Mutating a nanobody against a RelE/ParE family toxin

Our target is a type II toxin-antitoxin system RelE/ParE family toxin from Cyclobacteriaceae, possibly a single domain of it.

Target sequence: MGKPEIIWDVKARNSLKKQIDHIKKDSLQAAEKIRDDIFDILDDLPANPLKFPSDKFKTDNDGNSRAFEKHGLRIAYLVSESYIKILRVRHVKQEPQQY

Starting nanobody, numbered sequentially along the chain: QVQLVESGGGLVQAGGSLRLSCAASESISSVNSMGWFRQAPGPEREFVATIILLLDFTYYRNSVKGRFTISRDNAKNTVYLQMNNMKPEDTAVYYCAAGRFLTGRKVDRADYWGQGTQVTVSS

The predicted pose of the binder on its target:
Amino acid sequence: MGKPEIIWDVKARNSLKKQIDHIKKDSLQAAEKIRDDIFDILDDLPANPLKFPSDKFKTDNDGNSRAFEKHGLRIAYLVSESYIKILRVRHVKQEPQQY
Amino acid sequence: QVQLVESGGGLVQAGGSLRLSCAASESISSVNSMGWFRQAPGPEREFVATIILLLDFTYYRNSVKGRFTISRDNAKNTVYLQMNNMKPEDTAVYYCAAGRFLTGRKVDRADYWGQGTQVTVSS
């Protein structure tokens, strides 16, 4: 069965790792739970790619750039026919930027 | 087509160590994780450990946490499972698996499986 592949923008991947590693300094258990909860969402995402709202920070968004928030992280992704691309990961307390 | 080849299984005394290797063929373009599952006599394969390849996030079955360590070699498309302080209940056929997001928390969705390697822990 052809499901969209999940791929990562390099900066998004690095930011997620940095955010999780930062949380780990305070609590390994919290870092693991946050990481696992995010990956559960991502694993379910190909079955309903438009589940989450359009990303208000994406300029000229045609409705295919989406985002969700979990555990204080905002994760933006692009929906295409053959893939879902993780575009950005930031902490919600960081100043948002258009992209 | 991707093939996974396990090695390093065998017989070990309780308290001993083994290191399993899983080499992937040159291209796994559609997968984001690799890991290990095991099957003792009985119907179910159980999760042991996985690694999210590009992020180096690791996940372990609780009963092996602190005893087993999963790692990878980026240059060789190879994942290792270092198994320390082994116990008789670790006896099983160990299977390498690859897929999108392999964890023990949801129905596992491995796209590729190895042939399995027998690990036997005697007391």
């Amino acid at each position: 069965m052809g499901k969209p592949e999940i791929i990562w923008d390099v900066k998004a991947r690095n930011s997620l790792k940095k955010q999780i590693d930062h949380i780990k300094k305070d609590s390994l258990q919290a870092a693991e739970k946050i990481r696992d909860d995010i990956f559960d969402i991502l694993d379910d995402l190909p079955a309903n790619p438009l589940k989450f709202p359009s990303d208000k920070f994406k300029t000229d968004n045609d409705g295919n750039s989406r985002a969700f928030e979990k555990h204080g992280l905002r994760i933006a992704y692009l929906v295409s026919e053959s893939y879902i691309k993780i575009l950005r990961v930031r902490h919600v307390k960081q100043e948002p930027q258009q992209y | 087509q991707v093939q996974l080849v396990e090695s390093g299984g065998g017989l070990v005394q309780a308290g001993g160590s083994l290191r399993l290797s899983c080499a992937a063929s040159e291209s796994i373009s559609s997968v984001n994780s690799m890991g290990w599952f095991r099957q003792a006599p009985g119907p179910e394969r159980e999760f042991v450990a996985t690694i999210i390849l590009l992020l180096d996030f690791t996940y372990y079955r609780n009963s092996v946490k602190g005893r087993f360590t999963i790692s990878r070699d980026n240059a060789k498309n190879t994942v290792y499972l270092q198994m320390n302080n082994m116990k008789p209940e670790d006896t099983a056929v160990y299977y390498c698996a690859a897929g999108r997001f392999l964890t023990g928390r949801k129905v596992d969705r491995a796209d590729y499986w190895g042939q399995g390697t027998q690990v036997t822990v005697s007391s």

Every structure and outcome here comes from a computer prediction, and none has been tested in the lab.

We begin with the starting nanobody as our template and make L54Q/R105Y. Leu54, in CDR2, rests against the target's Arg13, while Arg105, in CDR3, forms salt bridges with the target's Asp36, Asp37 and Asp40. Predicted affinity is essentially unchanged, so we keep the template. Gln54 hydrogen-bonds to the target's backbone at Ile6 and Trp8, whereas Tyr105 gives up the salt bridges and only grazes the acidic patch. A gain may be offsetting a loss, but we cannot separate the two.

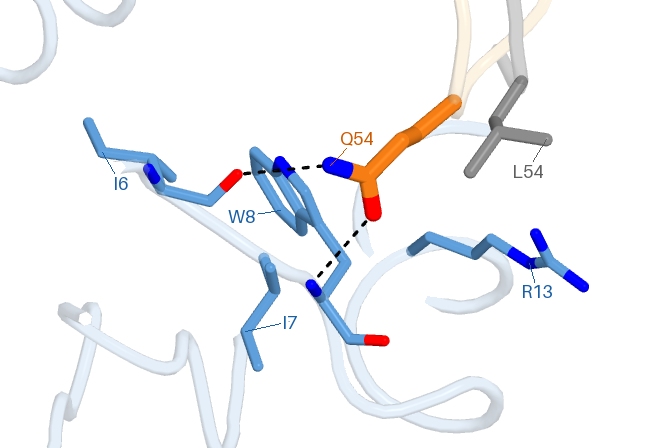
L54Q near the target's Ile6, Ile7, Trp8 and Arg13, with the old side chain in gray, the new one in orange and target residues in blue. These views use one predicted model apiece and draw its polar contacts as dashes; the text goes by what most predictions agree on, which may be fewer bonds.

Next door in CDR2 we try L55F. The leucine sits among the target's Trp8, Arg13 and Phe39. Predicted affinity increases, and this mutant becomes the template. Phe55 keeps those neighbors and also reaches the target's Leu16, while the nanobody's Leu54 now meets Trp8. The larger ring probably fills this mostly hydrophobic site more completely.

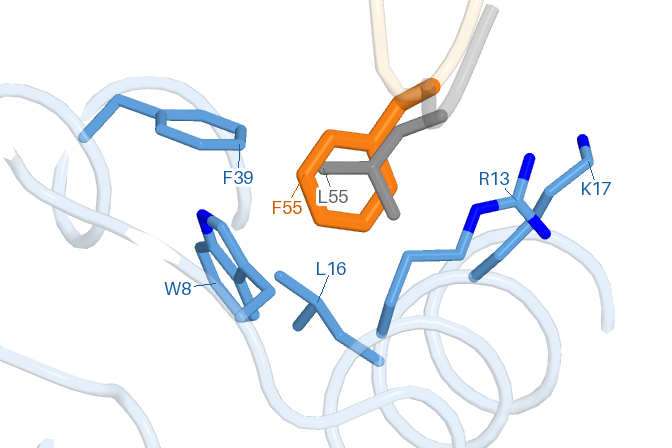
L55F with the target's Trp8, Arg13, Leu16, Lys17 and Phe39.

Now take L54K, replacing a leucine that lies against the target's Trp8 and Arg13 and hydrogen-bonds to that arginine through its backbone. The mutant ranks lower. Lys54 loses Trp8 and only brushes Arg13. We have given up a nonpolar contact and put a positive charge near another, and either could account for the drop.

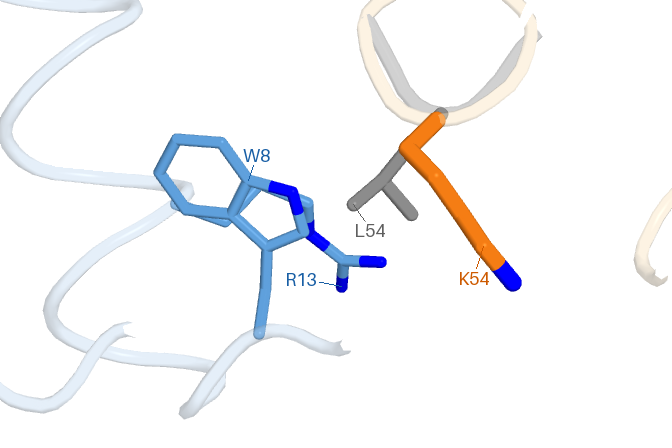
L54K beside the target's Trp8 and Arg13.

Over in CDR3, consider R100E/T103I. In this template Arg100 forms a salt bridge with the target's Asp43 but also sits near its like-charged Lys3, and Thr103 makes glancing contact with the target's Phe39. The pair is expected to hurt. Ile103 does settle against Phe39, but Glu100 loses the salt bridge and lands near the target's Glu5. Reversing the charge seems to exchange one repulsion for another, although either mutation could be responsible.

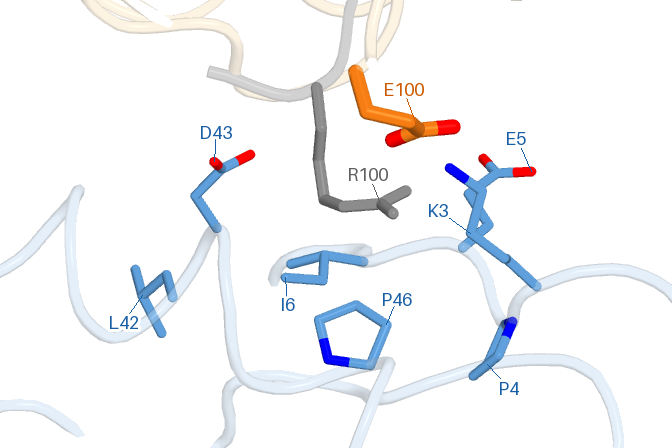
R100E with the target's Lys3, Glu5, Asp43 and nearby residues.

S30N takes us to CDR1, where the serine only skims Glu5 on a strand of the target. Predicted affinity holds about level, and the template stays. Asn30 makes fuller contact with Glu5, but a touch at the rim of the interface apparently counts for little.

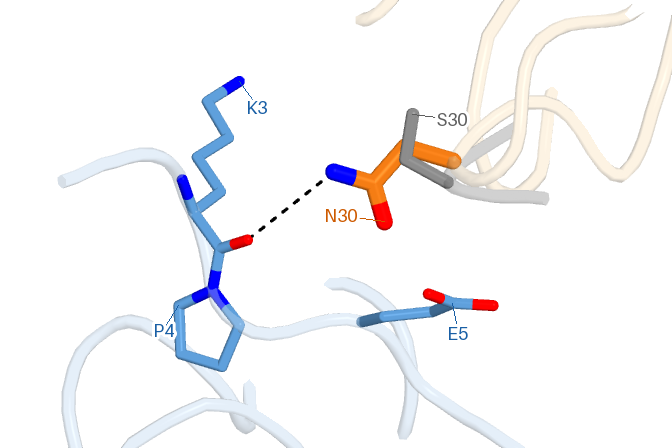
S30N near the target's Lys3, Pro4 and Glu5.

With F57S/R100L we change two loops at once. Phe57, in CDR2, lies across the target's Lys17, Ile20, Arg35 and Phe39, and Arg100 still pairs with the target's Asp43. Predicted affinity decreases. Ser57 hydrogen-bonds to Arg35, and Leu100 finds the target's Ile6, Leu42 and Asp43, but the whole nanobody shifts, pulling its Leu54 and Phe55 off the target's Trp8. Losing the ring at position 57 may remove an anchor, though this mutant does not isolate it.

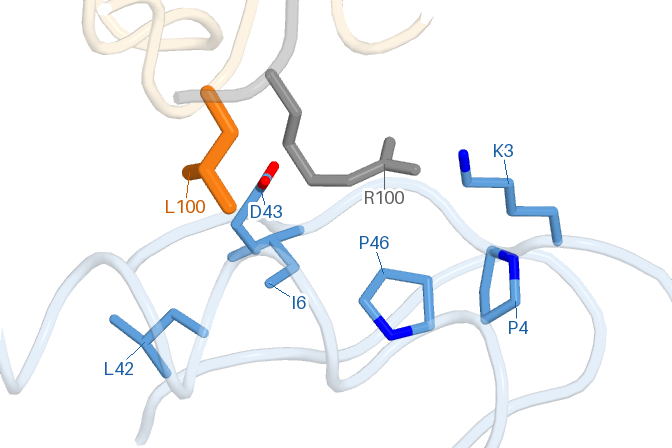
R100L with the target's Ile6, Leu42, Asp43 and surrounding residues.

What about L102Y? This CDR3 leucine has no lasting contact with the target. The mutant ranks higher, and we adopt it as the template. Tyr102 lies against the target's Phe39, Leu42 and Asp43, with hydrogen bonds from its side chain to Trp8 and from its backbone to Asp43. The nanobody's neighboring Thr103 also gains a hydrogen bond to the target's Asp40. Tyrosine seems well matched here, offering a ring to the hydrophobic surface and a polar tip to the tryptophan.

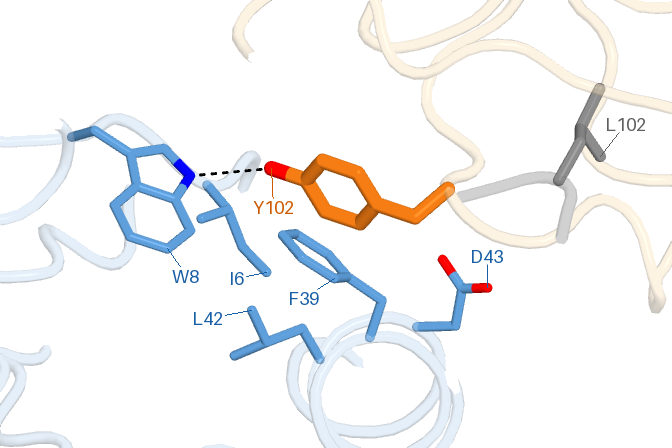
L102Y among the target's Ile6, Trp8, Phe39, Leu42 and Asp43.

We return to CDR2 for L54N, with the leucine still against the target's Trp8 and Arg13. This mutation is expected to hurt. Asn54 is left with only a backbone hydrogen bond to Arg13. Like lysine, it fails to engage Trp8, which glutamine did reach in the earlier double mutant, so that contact may be what matters here.

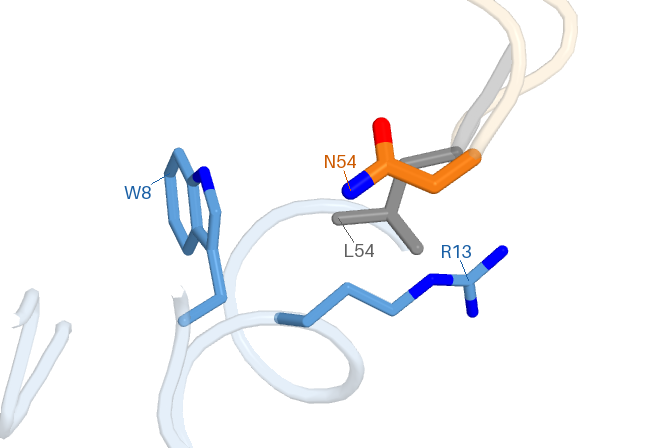
L54N beside the target's Trp8 and Arg13.

I52V removes a single carbon from a CDR2 residue that touches the target's Phe39. Predicted affinity decreases. Val52 no longer keeps contact with the target, most likely because it is just too short to reach the ring.

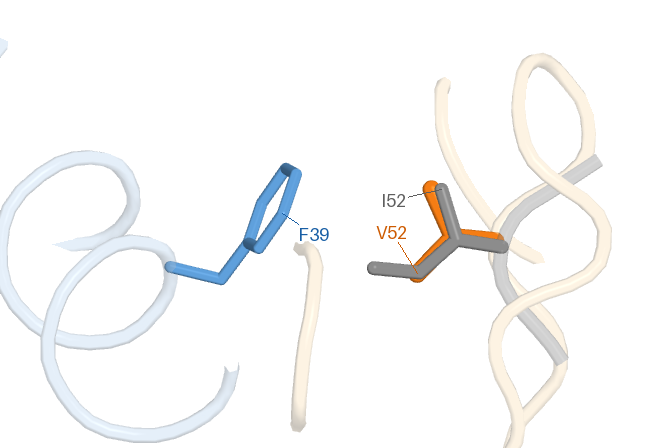
I52V and the target's Phe39.

Next comes Y102D, replacing the tyrosine that links the target's Trp8, Phe39, Leu42 and Asp43. This mutant ranks far lower. Asp102 retains only a faint contact with Asp43, and the nanobody's Thr103 lets go of the target's Asp40. The likely cost is twofold: the ring is gone, and a negative charge now faces an acidic helix.

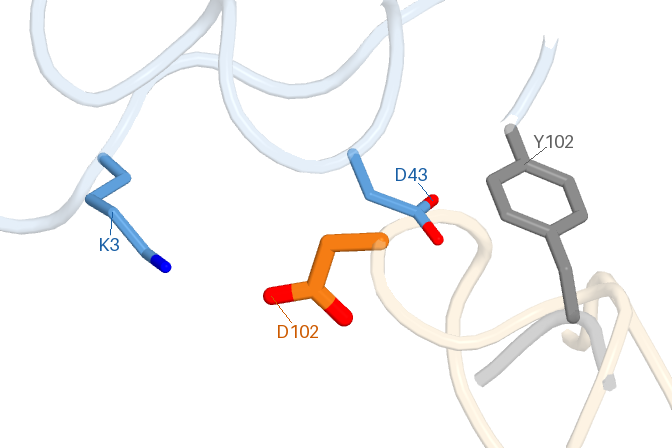
Y102D near the target's Lys3 and Asp43, with the old nanobody laid onto the new pose.

In F57M, we exchange a ring that currently touches the target's Ile20, Arg35 and Phe39 for a flexible chain. Predicted affinity goes down. Met57 touches the very same residues, so the contacts do not explain the result. Perhaps a flat, rigid ring simply fits that surface more snugly.

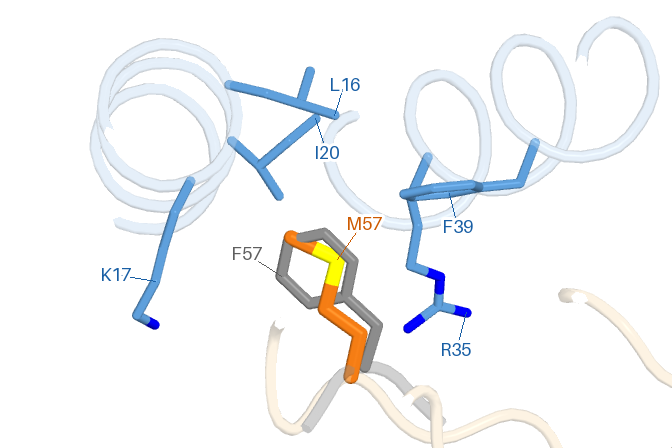
F57M with the target's Leu16, Lys17, Ile20, Arg35 and Phe39.

T103G strips the side chain from a threonine that now rests against the target's Phe39 and Asp40 and hydrogen-bonds to Asp40 and Asp43. We see a lower ranking. Gly103 keeps just the backbone hydrogen bond to Asp43, and the nanobody's Tyr102 loses its packing against the target's Leu42 and Asp43. The threonine probably both grips the helix and steadies its neighbor.

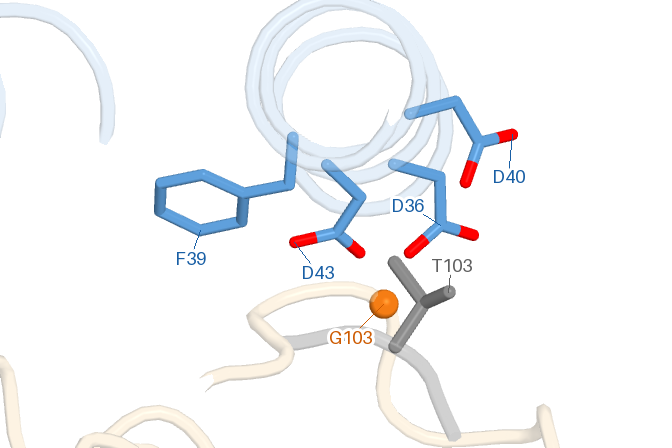
T103G with the target's Asp36, Phe39, Asp40 and Asp43.

Staying in CDR3, we make R100N/Y102W. By now Arg100 only grazes the target's Glu5, while Tyr102 holds its hydrogen bond to the target's Trp8. Together the mutations are expected to hurt. Asn100 makes no persistent contact. Trp102 lies against the target's Ile6, Trp8 and Phe39, but loses Leu42 and the hydrogen bond to Trp8. A bigger ring may be no substitute for tyrosine's hydroxyl, though Asn100 could contribute too.

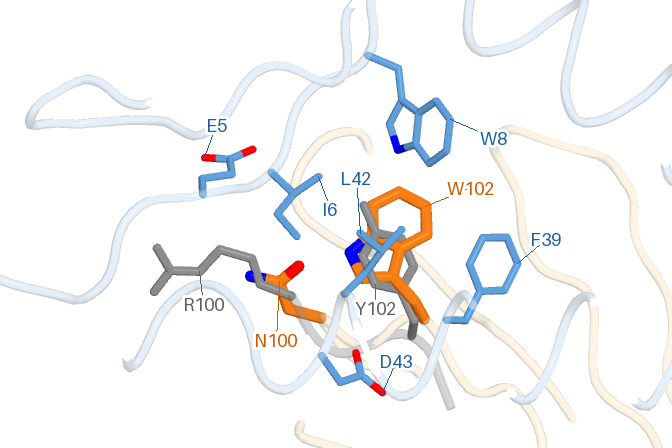
Y102W and R100N with the target's Glu5, Ile6, Trp8, Phe39, Leu42 and Asp43.

Y59F/Y102R replaces two tyrosines. Tyr59, in CDR2, touches the target's Arg35, Asp36 and Phe39 and hydrogen-bonds to the backbone of Arg35, and Tyr102 spans the target's Trp8 and acidic helix. Predicted affinity decreases sharply. Phe59 stays by Arg35 and Asp36 but has no hydroxyl for the bond. Arg102 touches the target's Ile6 and Asp43 without forming a salt bridge, and loses Trp8, Phe39 and Leu42. Both losses may matter, and the result fits the idea that a charge suits position 102 poorly.

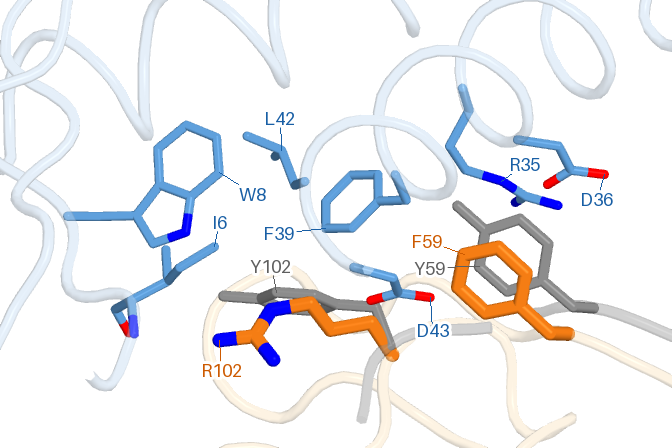
Y102R and Y59F with the target's Ile6, Trp8, Arg35, Asp36, Phe39, Leu42 and Asp43.

In Y102L/K106Y, the same Tyr102 reverts to leucine, and we also replace Lys106, which forms a salt bridge with the target's Asp44. The mutant ranks below the template. This time Leu102 does reach the target's Phe39, Leu42 and Asp43, but it cannot hydrogen-bond to Trp8. Tyr106 lies against Asp43 and Asp44, trading the salt bridge for a hydrogen bond. We cannot divide the effect between them, but every replacement for Tyr102 has lacked that bond to Trp8.

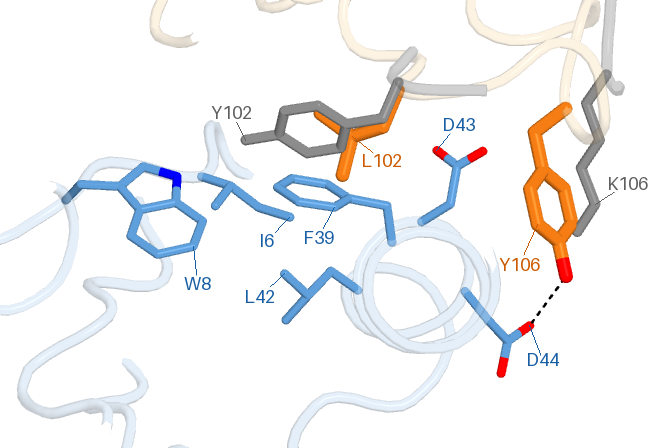
Y102L and K106Y with the target's Ile6, Trp8, Phe39, Leu42, Asp43 and Asp44.

Now consider F101S/D108E, both in CDR3. In this template Phe101 only brushes the target's Asp43, and Asp108 has no regular partner on the target. Predicted affinity increases, giving us a new template. Ser101 and Glu108 touch the target no more than their predecessors, so their own contacts offer no explanation. Elsewhere, the nanobody's Arg105 and Arg109 gain salt bridges with the target's Asp36 and Asp43, respectively, while Lys106 loses its bridge to Asp44 and Thr103 its hydrogen bond to Asp40. The loop may be settling differently, and neither mutation can take the credit alone.

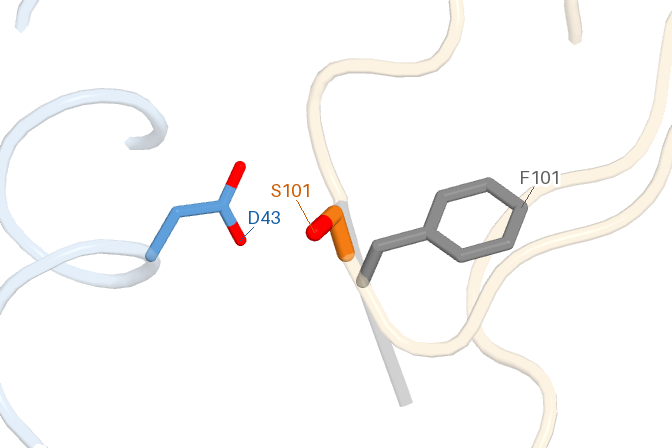
F101S near the target's Asp43.

R105P replaces the arginine that pairs with the target's Asp36. It is expected to hurt a great deal. Pro105 makes no sustained contact, and the nanobody's Thr103 loses its packing against the target's Phe39 and Asp40, along with its side-chain hydrogen bond to Asp43. Since tyrosine was tolerated here in an earlier double mutant, the lost charge may be only part of the story. Proline restricts the backbone and probably distorts the loop.

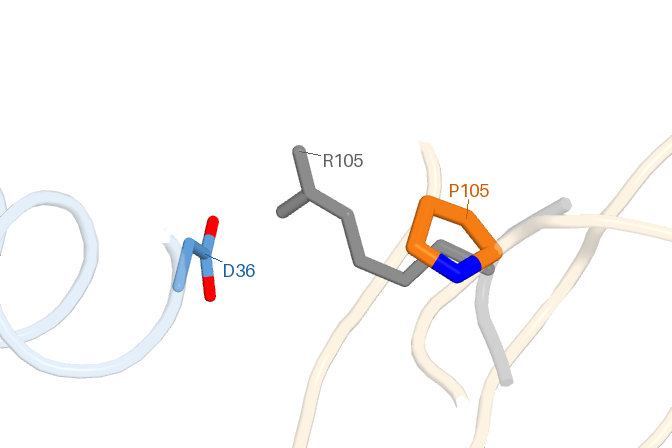
R105P and the target's Asp36.

The best design overall therefore carries L55F/F101S/L102Y/D108E. It ranks far higher than the starting nanobody, and its interface is predicted with confidence.

Final sequence: QVQLVESGGGLVQAGGSLRLSCAASESISSVNSMGWFRQAPGPEREFVATIILLFDFTYYRNSVKGRFTISRDNAKNTVYLQMNNMKPEDTAVYYCAAGRSYTGRKVERADYWGQGTQVTVSS

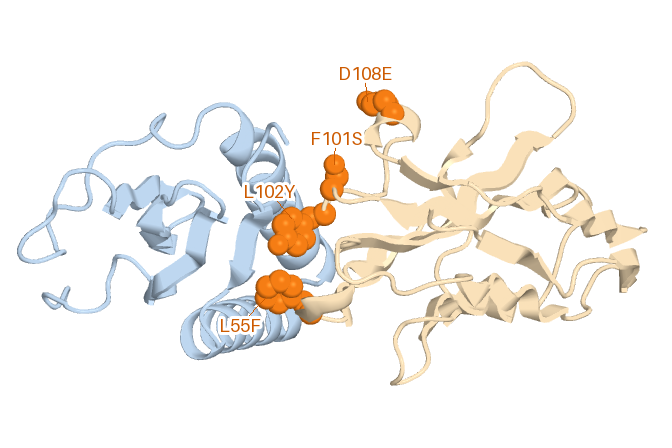
The final complex, with the target in pale blue, the nanobody in pale orange and the side chains that differ from the start as orange spheres.

So what does this target want? The predictions favor close hydrophobic coverage of its Phe39 and Trp8. In the nanobody's CDR2, that means isoleucine's reach at position 52, leucine at 54, and phenylalanine at 55 and 57, with Tyr59 available to hydrogen-bond to the target's Arg35. In CDR3, they favor tyrosine at 102, combining ring packing with a hydrogen bond to Trp8, and threonine at 103, against the target's Phe39, Asp40 and Asp43. Around this core, positive side chains complement the target's acids: the nanobody's Arg105 meets Asp36, Arg109 meets Asp43 and Asp44, and the framework's Lys65 meets Glu32.

The same predictions argue against smaller or more flexible side chains at nanobody positions 52, 57 and 103, lysine or asparagine at 54, a charge at 102 and proline at 105. They favor a snug fit around the target's aromatic residues, with CDR3 able to lie along the acidic helix.